Designing an antibody against a Serratia DUF7480 protein

How can an antibody cover greasy side chains while satisfying the charges beside them? This site on the DUF7480 domain-containing protein from Serratia poses that problem, with strands that mix leucine and isoleucine with lysine and aspartate. All structures and binding outcomes here are computed predictions, not measurements.

Target sequence: MMKYCALAVLVFLLTGCPGPADRAVPRIPATVVVKDNSICPLSPMRAGEQITALQIYSDAGDKLIKLLDDAPVYAPQDGCLPLFGYAFIPGKNYVVAYDVAALNQAESHLIVAEFSVSSDLSGKISVGD

Starting antibody variable domains: VH: EVQLVESGGGLVQPGGSLRLSCAASGFTYKKFLVHWVRQAPGKGLEWLGEIFSRLGMIDYADSVKGRFTISADTSKNTAYLQMNSLRAEDTAVYYCARVQYDDESFYLDYWGQGTLVTVSS VL: DIQMTQSPSSLSASVGDRVTITCRASQDVINHLAWYQQKPGKAPKLLIYSSDNLHSGVPSRFSGSGSGTDFTLTISSLQPEDFATYYCQQYSYQGLTFGQGTKVEIK

In silico complex, binder last:
């Protein structure tokens, strides 16, 4: 974990860093697409899994944290992971992380998406690495 | 009932390293963010960074990026501040503080008593 | 970076006085503003969050107001235990930013 934290710290000196946890939990990347001019992180979730927390973080420092233990969320595979109305601003870089509880606790993991947001003059949104 | 106790402060020479601990009782780090704040003698409060252990999310003030590392051990209910390449300007009382999170709130509802770090030849 | 400017830097007041401290943010922080009290040699204590909400156990003589960029902490009738330094703090944007502090002294 510290090896990846050191690498992430170098990359995020300009954009902010989602640092390592003190427990080793698998991180599964999510592909981000645009649907109906809106950000959509594609769900890799399996049946029986539930999102119990999330954080959205931009390189400008604005963030959203939600704890969902009382109302866990399942997003069907290839549907959009929930964003709770967070406003993504063109010109910023974002990290979205989800805490996923599985039926088998040993299979619990994080889902992480890192992406940039841009728009053209007509207001059409696009995402990049 | 809610308590945070900082420890590990002391005298260290410039260029040295020191590790501070913040032991929590009455709550768990899985449900809360922990922040580090320092106060130089006779000066105001300076935020240093935060950790959300549940998601492994850590953020730092620009003044300490690259020199300070925040971590936590949830099994010991303890957060850490590793300070490297210390300078005279890092002399301060170091506090940890928590927030009982609601969706957009990062105010510091409970603070530890502080631990003094003195960086001097 | 968001800068927080408190006024005044210090003031002298008598027990029973009404005290007003202001805090100005360099950018709109909505109502994401907290106030803290700190006595010498002690850790800060939360007084007010979300601009105008009293933290549990804080006496009702303390009140907060404001939104956007201009905020006020008021002590309606100063008590001997209120002589301290007061800090505002924004939590709307990257990092937490504190004001420089306002020291309230016995006249």
């Amino acid at each position: 974990m510290m090896k990846y934290c050191a690498l992430a710290v170098l990359v995020f000196l300009l954009t902010g860093c989602p640092g390592p946890a003190d427990r080793a939990v698998p991180r599964i990347p999510a592909t981000v697409v645009v649907k109906d001019n809106s950000i959509c992180p594609l769900s890799p979730m399996r049946a029986g899994e539930q999102i119990t927390a999330l954080q959205i973080y931009s390189d400008a420092g604005d963030k959203l944290i939600k704890l969902l233990d009382d109302a866990p969320v399942y997003a069907p595979q290839d549907g959009c992971l929930p964003l709770f109305g967070y406003a993504f601003i063109p010109g910023k870089n974002y990290v979205v992380a989800y805490d996923v509880a599985a039926l088998n606790q040993a299979e619990s993991h994080l889902i992480v998406a890192e992406f940039s947001v841009s728009s053209d003059l007509s207001g059409k949104i696009s995402v990049g690495d | 009932e809610v308590q945070l106790v900082e420890s590990g402060g002391g005298l260290v020479q410039p260029g040295g390293s020191l590790r501070l601990s913040c032991a929590a009782s009455g709550f768990t780090y899985k449900k809360f963010l922990v922040h580090w704040v320092r106060q130089a003698p006779g000066k105001g409060l300076e935020w240093l960074g935060e950790i959300f252990s549940r998601l492994g999310m850590i953020d730092y003030a620009d003044s300490v990026k690259g020199r300070f590392t925040i971590s936590a051990d949830t099994s010991k209910n303890t957060a850490y501040l590793q300070m490297n390449s210390l300078r005279a300007e890092d002399t301060a009382v170091y506090y940890c503080a928590r927030v009982q999170y609601d969706d957009e709130s990062f105010y510091l509802d409970y603070w530890g008593q502080g631990t003094l770090v003195t960086v001097s030849s | 970076d968001i800068q927080m400017t408190q006024s005044p830097s210090s003031l002298s007041a008598s027990v029973g006085d009404r005290v007003t401290i202001t805090c100005r943010a360099s950018q709109d922080v909505i109502n994401h503003l907290a106030w803290y009290q700190q006595k010498p040699g002690k850790a800060p204590k939360l007084l007010i969050y979300s601009s105008d909400n009293l933290h549990s156990g804080v006496p009702s003589r303390f009140s907060g107001s404001g939104s956007g960029t201009d905020f006020t902490l008021t002590i309606s009738s100063l008590q001997p235990e209120d002589f301290a330094t007061y800090y505002c703090q924004q939590y709307s944007y990257q990092g937490l930013t504190f004001g420089q502090g306002t020291k309230v002294e016995i006249k």

H: and L: mark the antibody's heavy and light chains, and unprefixed residues are the target's. Numbering is sequential along each chain. Each trial modifies the baseline, the best design so far.

How does the H:aspartate 103 to glycine variant bind compared with the baseline? It is predicted to bind more weakly. H:Asp103, in the third heavy-chain loop, forms a salt bridge with Lys66. Glycine cannot, and the variant has no reliable placement, suggesting that the starting design relies on this side chain.

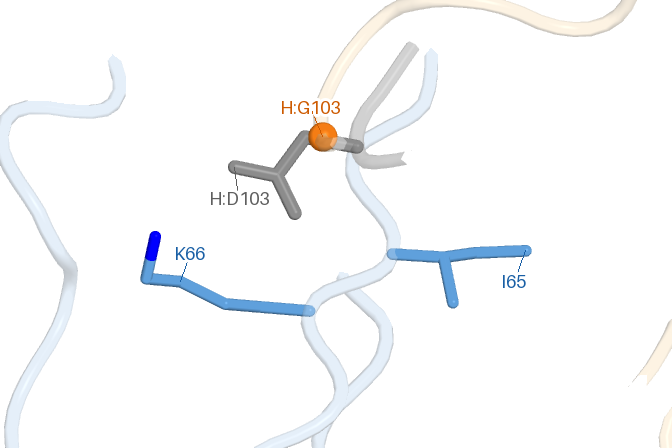
H:aspartate 103 to glycine beside Ile65 and Lys66, with the old side chain gray, the new orange and target residues blue. Only one of the repeated predictions is pictured each time, with dashes for its possible hydrogen bonds; a bond that most other predictions lack is treated as absent in the text.

Is H:tyrosine 101 to alanine expected to weaken binding? No, far better binding is predicted, and this becomes the baseline. Alanine keeps the ring's contacts with Ile65 and Leu67, while the antibody shifts and H:Asp103 gains a backbone-to-backbone hydrogen bond with Ile65. Less bulk probably lets the loop settle against the strand.

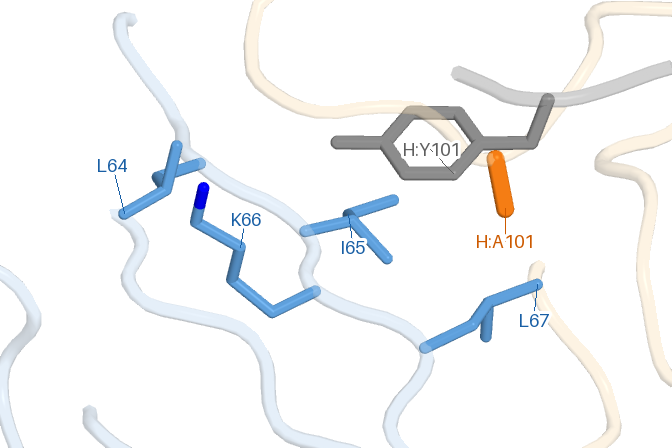
H:tyrosine 101 to alanine near Ile65 and Leu67.

Which way does affinity move with H:phenylalanine 52 to serine plus L:serine 92 to threonine? Sharply downward, the prediction says. H:Phe52, in the second heavy-chain loop, rests against Ile65, whereas L:Ser92 only grazes Gly61 and Asp62. No dependable complex emerges. The lost ring is the likelier cause, though neither substitution is tested alone.

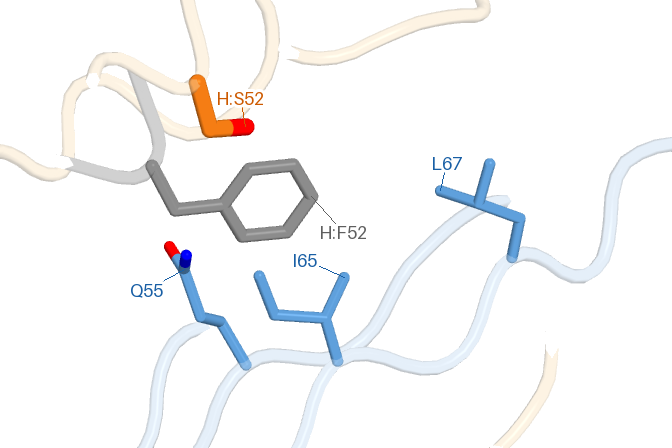
H:phenylalanine 52 to serine near Gln55, Ile65 and Leu67.

What is the effect of H:isoleucine 51 to phenylalanine with H:methionine 57 to isoleucine? Unfavourable: predicted binding suffers. Neither residue at H:51 makes lasting target contact. H:Ile57 keeps methionine's contact with Gln55 and adds Ile65, while H:Phe52 trades Ile65 for Leu67. This reshuffling does not clearly explain the loss.

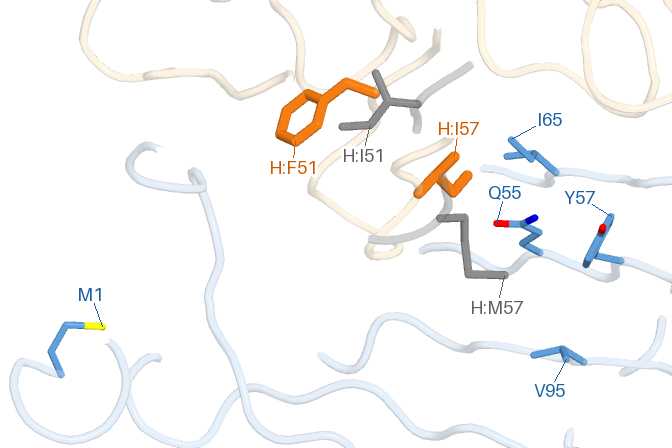
H:isoleucine 51 to phenylalanine and H:methionine 57 to isoleucine, with Gln55, Tyr57 and Ile65.

Is binding stronger or weaker with H:arginine 54 to asparagine? Far weaker, as modelled. H:Arg54 forms salt bridges with Asp69 and Asp99, hydrogen-bonds to the side chain and backbone of Thr52, and touches Ala53. Short, neutral asparagine presumably cannot sustain that network, and the variant's position is uncertain.

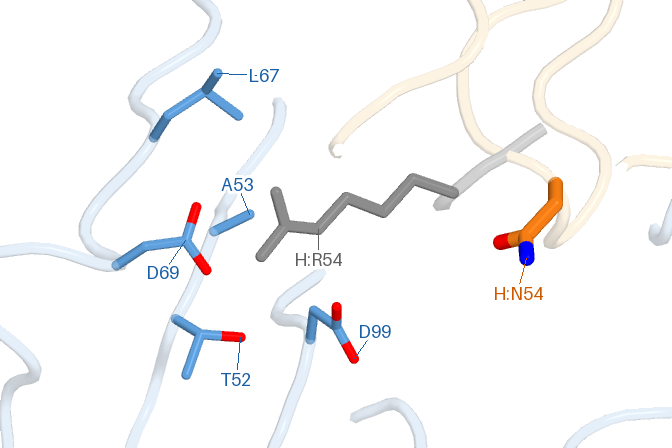
H:arginine 54 to asparagine, overlaid on the earlier pose, near Thr52, Asp69 and Asp99.

Does H:methionine 57 to histidine with H:aspartate 103 to glycine reduce affinity? No, predicted affinity increases, and both substitutions are carried forward. Histidine keeps the packing against Gln55, adds a hydrogen bond to it and reaches Tyr57. H:Gly103 gives up Leu64 and the Lys66 salt bridge but retains the backbone bond to Ile65. Glycine hurt before that bond existed, so the bond may make it tolerable, or histidine may offset its cost.

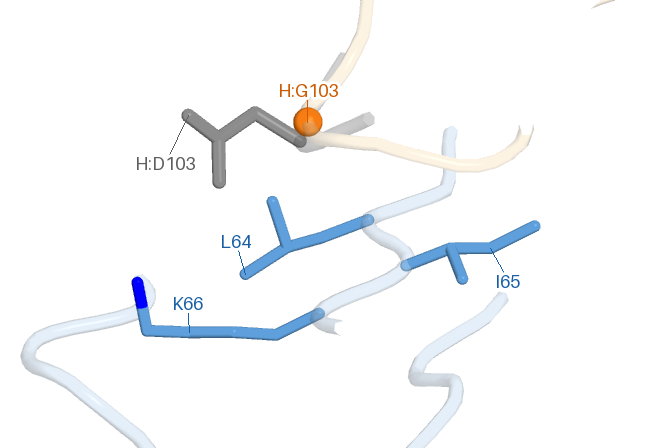
H:aspartate 103 to glycine near Leu64, Ile65 and Lys66.

How does a variant with H:aspartate 102 to glutamate and L:tyrosine 93 to leucine compare? It is predicted to bind much like the baseline, which stays. Both original residues merely skim the target. H:Glu102 lies against Leu67 and hydrogen-bonds to its backbone, and L:Leu93 meets Asp62, yet these contacts bring no evident gain.

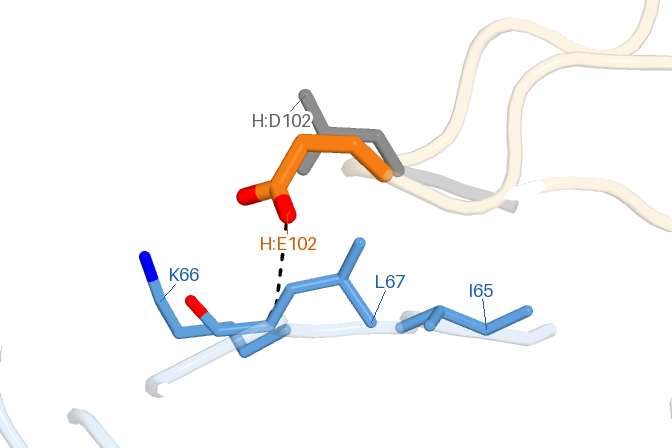
H:aspartate 102 to glutamate near Ile65, Lys66 and Leu67.

Would one expect L:glutamine 94 to arginine to weaken binding? No, comparable binding is expected, and the baseline stands. Either residue, in the third light-chain loop, hydrogen-bonds to Ala60 backbone to backbone, a contact that needs no particular side chain.

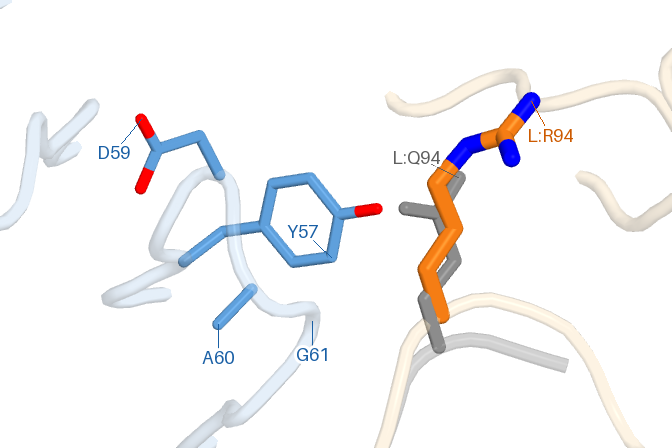
L:glutamine 94 to arginine near Ala60 and Gly61.

In which direction do H:arginine 54 to leucine and H:alanine 101 to tryptophan shift affinity? Predicted affinity drops steeply. Leucine cannot replace arginine's salt bridges, and tryptophan puts bulk where alanine fits against Ile65. Either could explain why no convincing bound arrangement appears.

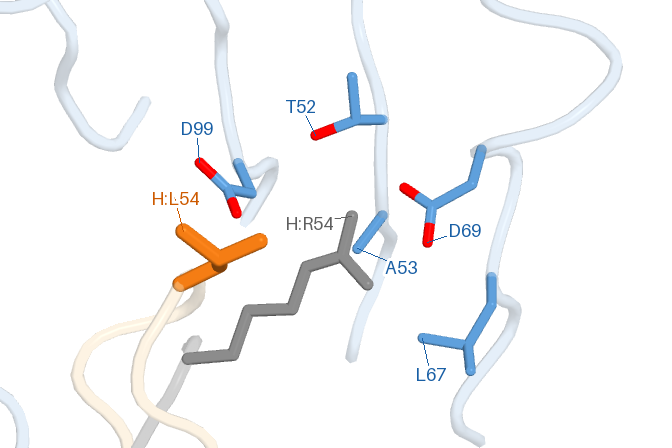
H:arginine 54 to leucine near Thr52, Asp69 and Asp99.

How would you characterise H:glutamate 50 to glycine? Very unfavourable: computed binding suffers greatly. H:Glu50 pairs with Lys63, and without it the antibody cannot be placed with confidence. That salt bridge appears important, although glycine may also loosen the second heavy-chain loop.

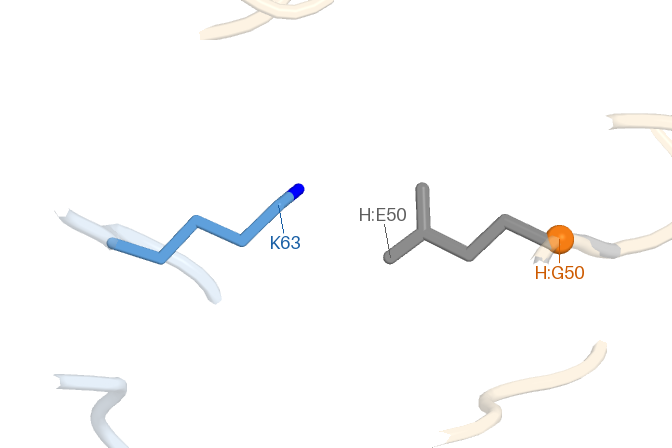
H:glutamate 50 to glycine, overlaid on the earlier pose, beside Lys63.

Which word fits binding after H:arginine 54 to tyrosine plus H:phenylalanine 106 to aspartate, stronger or weaker? Weaker, by a wide predicted margin. Tyrosine offers Asp69 and Asp99 no positive charge, while aspartate removes a ring that covers Lys63 and Ile65. The variant has no trustworthy docking, and both losses may contribute.

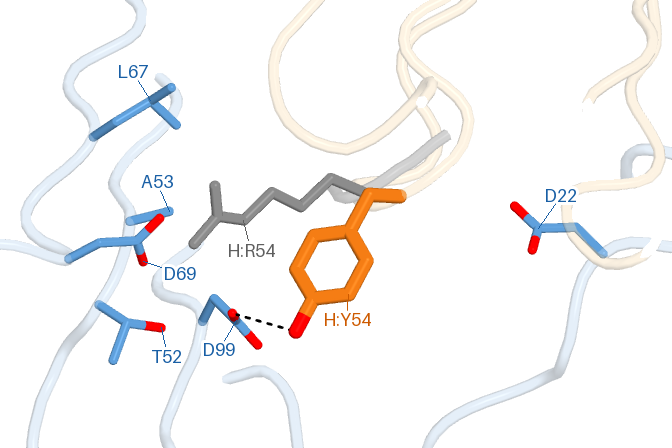
H:arginine 54 to tyrosine near Thr52, Asp69 and Asp99.

Does H:serine 53 to alanine lower affinity? No, modelled affinity seems steady, and serine stays. Serine only brushes Arg23, and alanine brushes Ala21 and Arg23, so the hydroxyl apparently contributes little.

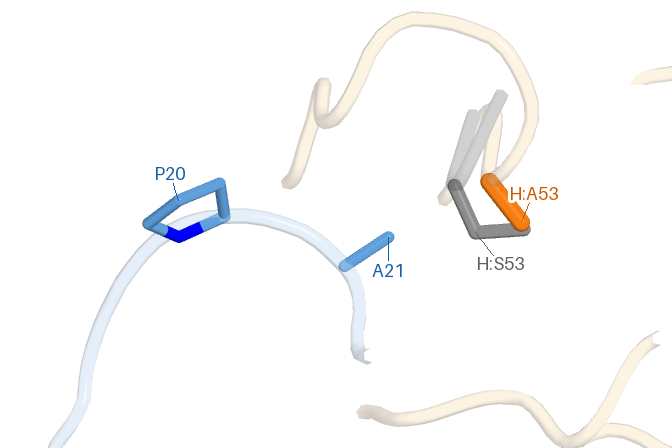
H:serine 53 to alanine near Pro20 and Ala21.

How does the antibody bind with H:valine 34 to isoleucine and H:leucine 55 to phenylalanine? It is predicted to bind more tightly, and both substitutions join the baseline. H:Phe55 keeps leucine's contacts with Ala53, Leu54, Gln55, Ala97, Tyr98 and Asp99, reaches Leu110, and hydrogen-bonds through its backbone to Arg27, although H:His57 loses its hydrogen bond to Gln55. The ring plausibly fills this patch better. H:34 makes no persistent target contact either way, but could help indirectly.

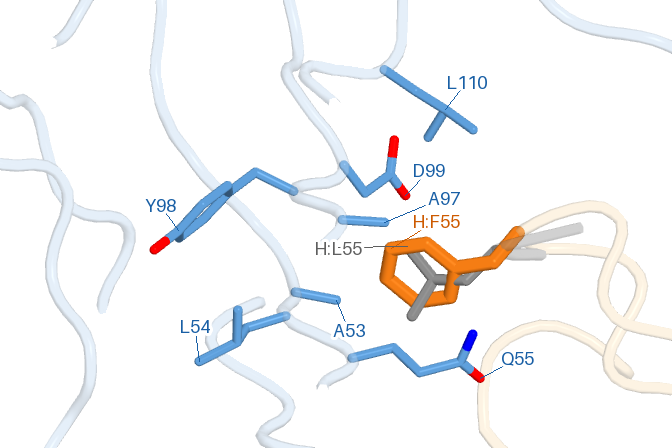
H:leucine 55 to phenylalanine near Ala53, Ala97, Tyr98 and Leu110.

Is poorer binding expected from H:phenylalanine 55 to glutamate with L:tyrosine 93 to arginine? Yes, far weaker binding is predicted. The antibody shifts, and H:Glu55 retains only Gln55, now hydrogen-bonded, and the similarly charged Asp99. Lost packing and repulsion probably outweigh the hydrogen bond that L:Arg93 makes to the Ala60 backbone, which tyrosine scarcely reached.

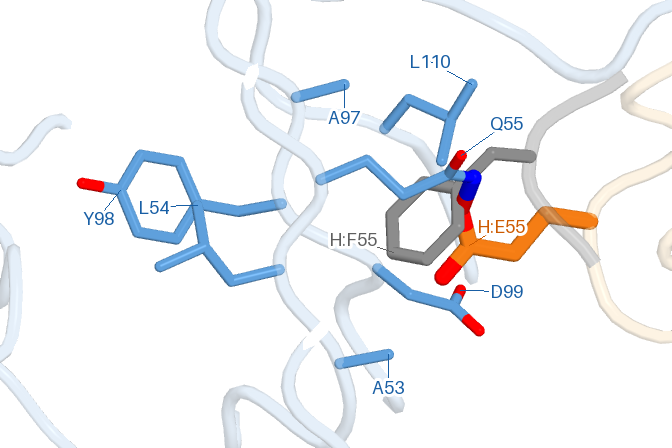
H:phenylalanine 55 to glutamate near Gln55, Asp99 and Leu110.

Where does affinity go with H:arginine 54 to lysine and L:glutamine 94 to tryptophan? Far downward, in the prediction. Lysine keeps both salt bridges and the bond to the Thr52 side chain but loses the one to its backbone. Tryptophan exchanges the Ala60 backbone bond for contacts with Gln55, Tyr57, Gly61 and Lys63, and H:His57 leaves Gln55. Charge alone may not suffice at H:54, but tryptophan could equally be responsible.

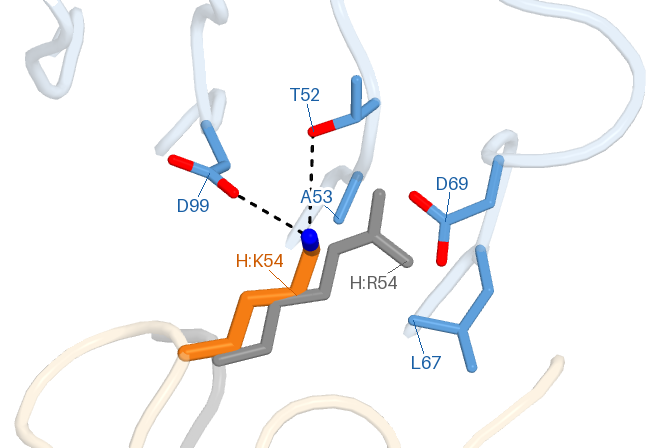
H:arginine 54 to lysine near Thr52, Asp69 and Asp99.

The best design overall carries H:Ile34, H:Phe55, H:His57, H:Ala101 and H:Gly103. It is predicted to bind far better than the starting antibody, with a confidently modelled interface.

Final sequence: VH: EVQLVESGGGLVQPGGSLRLSCAASGFTYKKFLIHWVRQAPGKGLEWLGEIFSRFGHIDYADSVKGRFTISADTSKNTAYLQMNSLRAEDTAVYYCARVQADGESFYLDYWGQGTLVTVSS VL: DIQMTQSPSSLSASVGDRVTITCRASQDVINHLAWYQQKPGKAPKLLIYSSDNLHSGVPSRFSGSGSGTDFTLTISSLQPEDFATYYCQQYSYQGLTFGQGTKVEIK

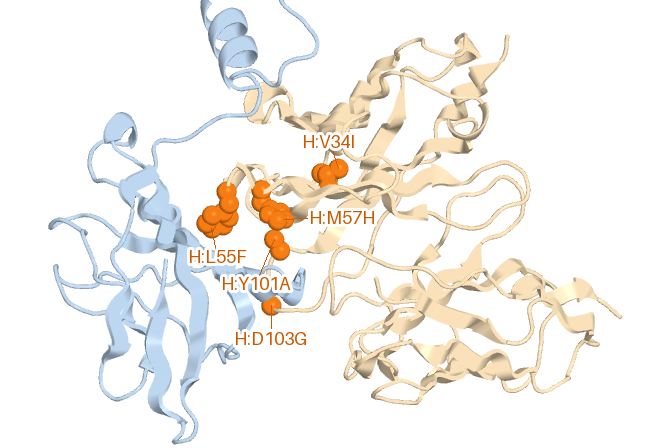
The final complex, with the target pale blue, the antibody pale orange and substituted side chains as orange spheres.

The predictions favor an interface built on the second heavy-chain loop: arginine at H:54 for Thr52, Asp69 and Asp99, glutamate at H:50 for Lys63, and a large hydrophobic residue at H:55. Paired substitutions also suggest histidine at H:57 and phenylalanines at H:52 and H:106 over Ile65. In the third loop, the predictions favor a small residue at H:101 and a backbone bond from H:103 to Ile65. They argue against bulk at H:101, negative charge at H:55, and removing the charged partners at H:50 and H:54.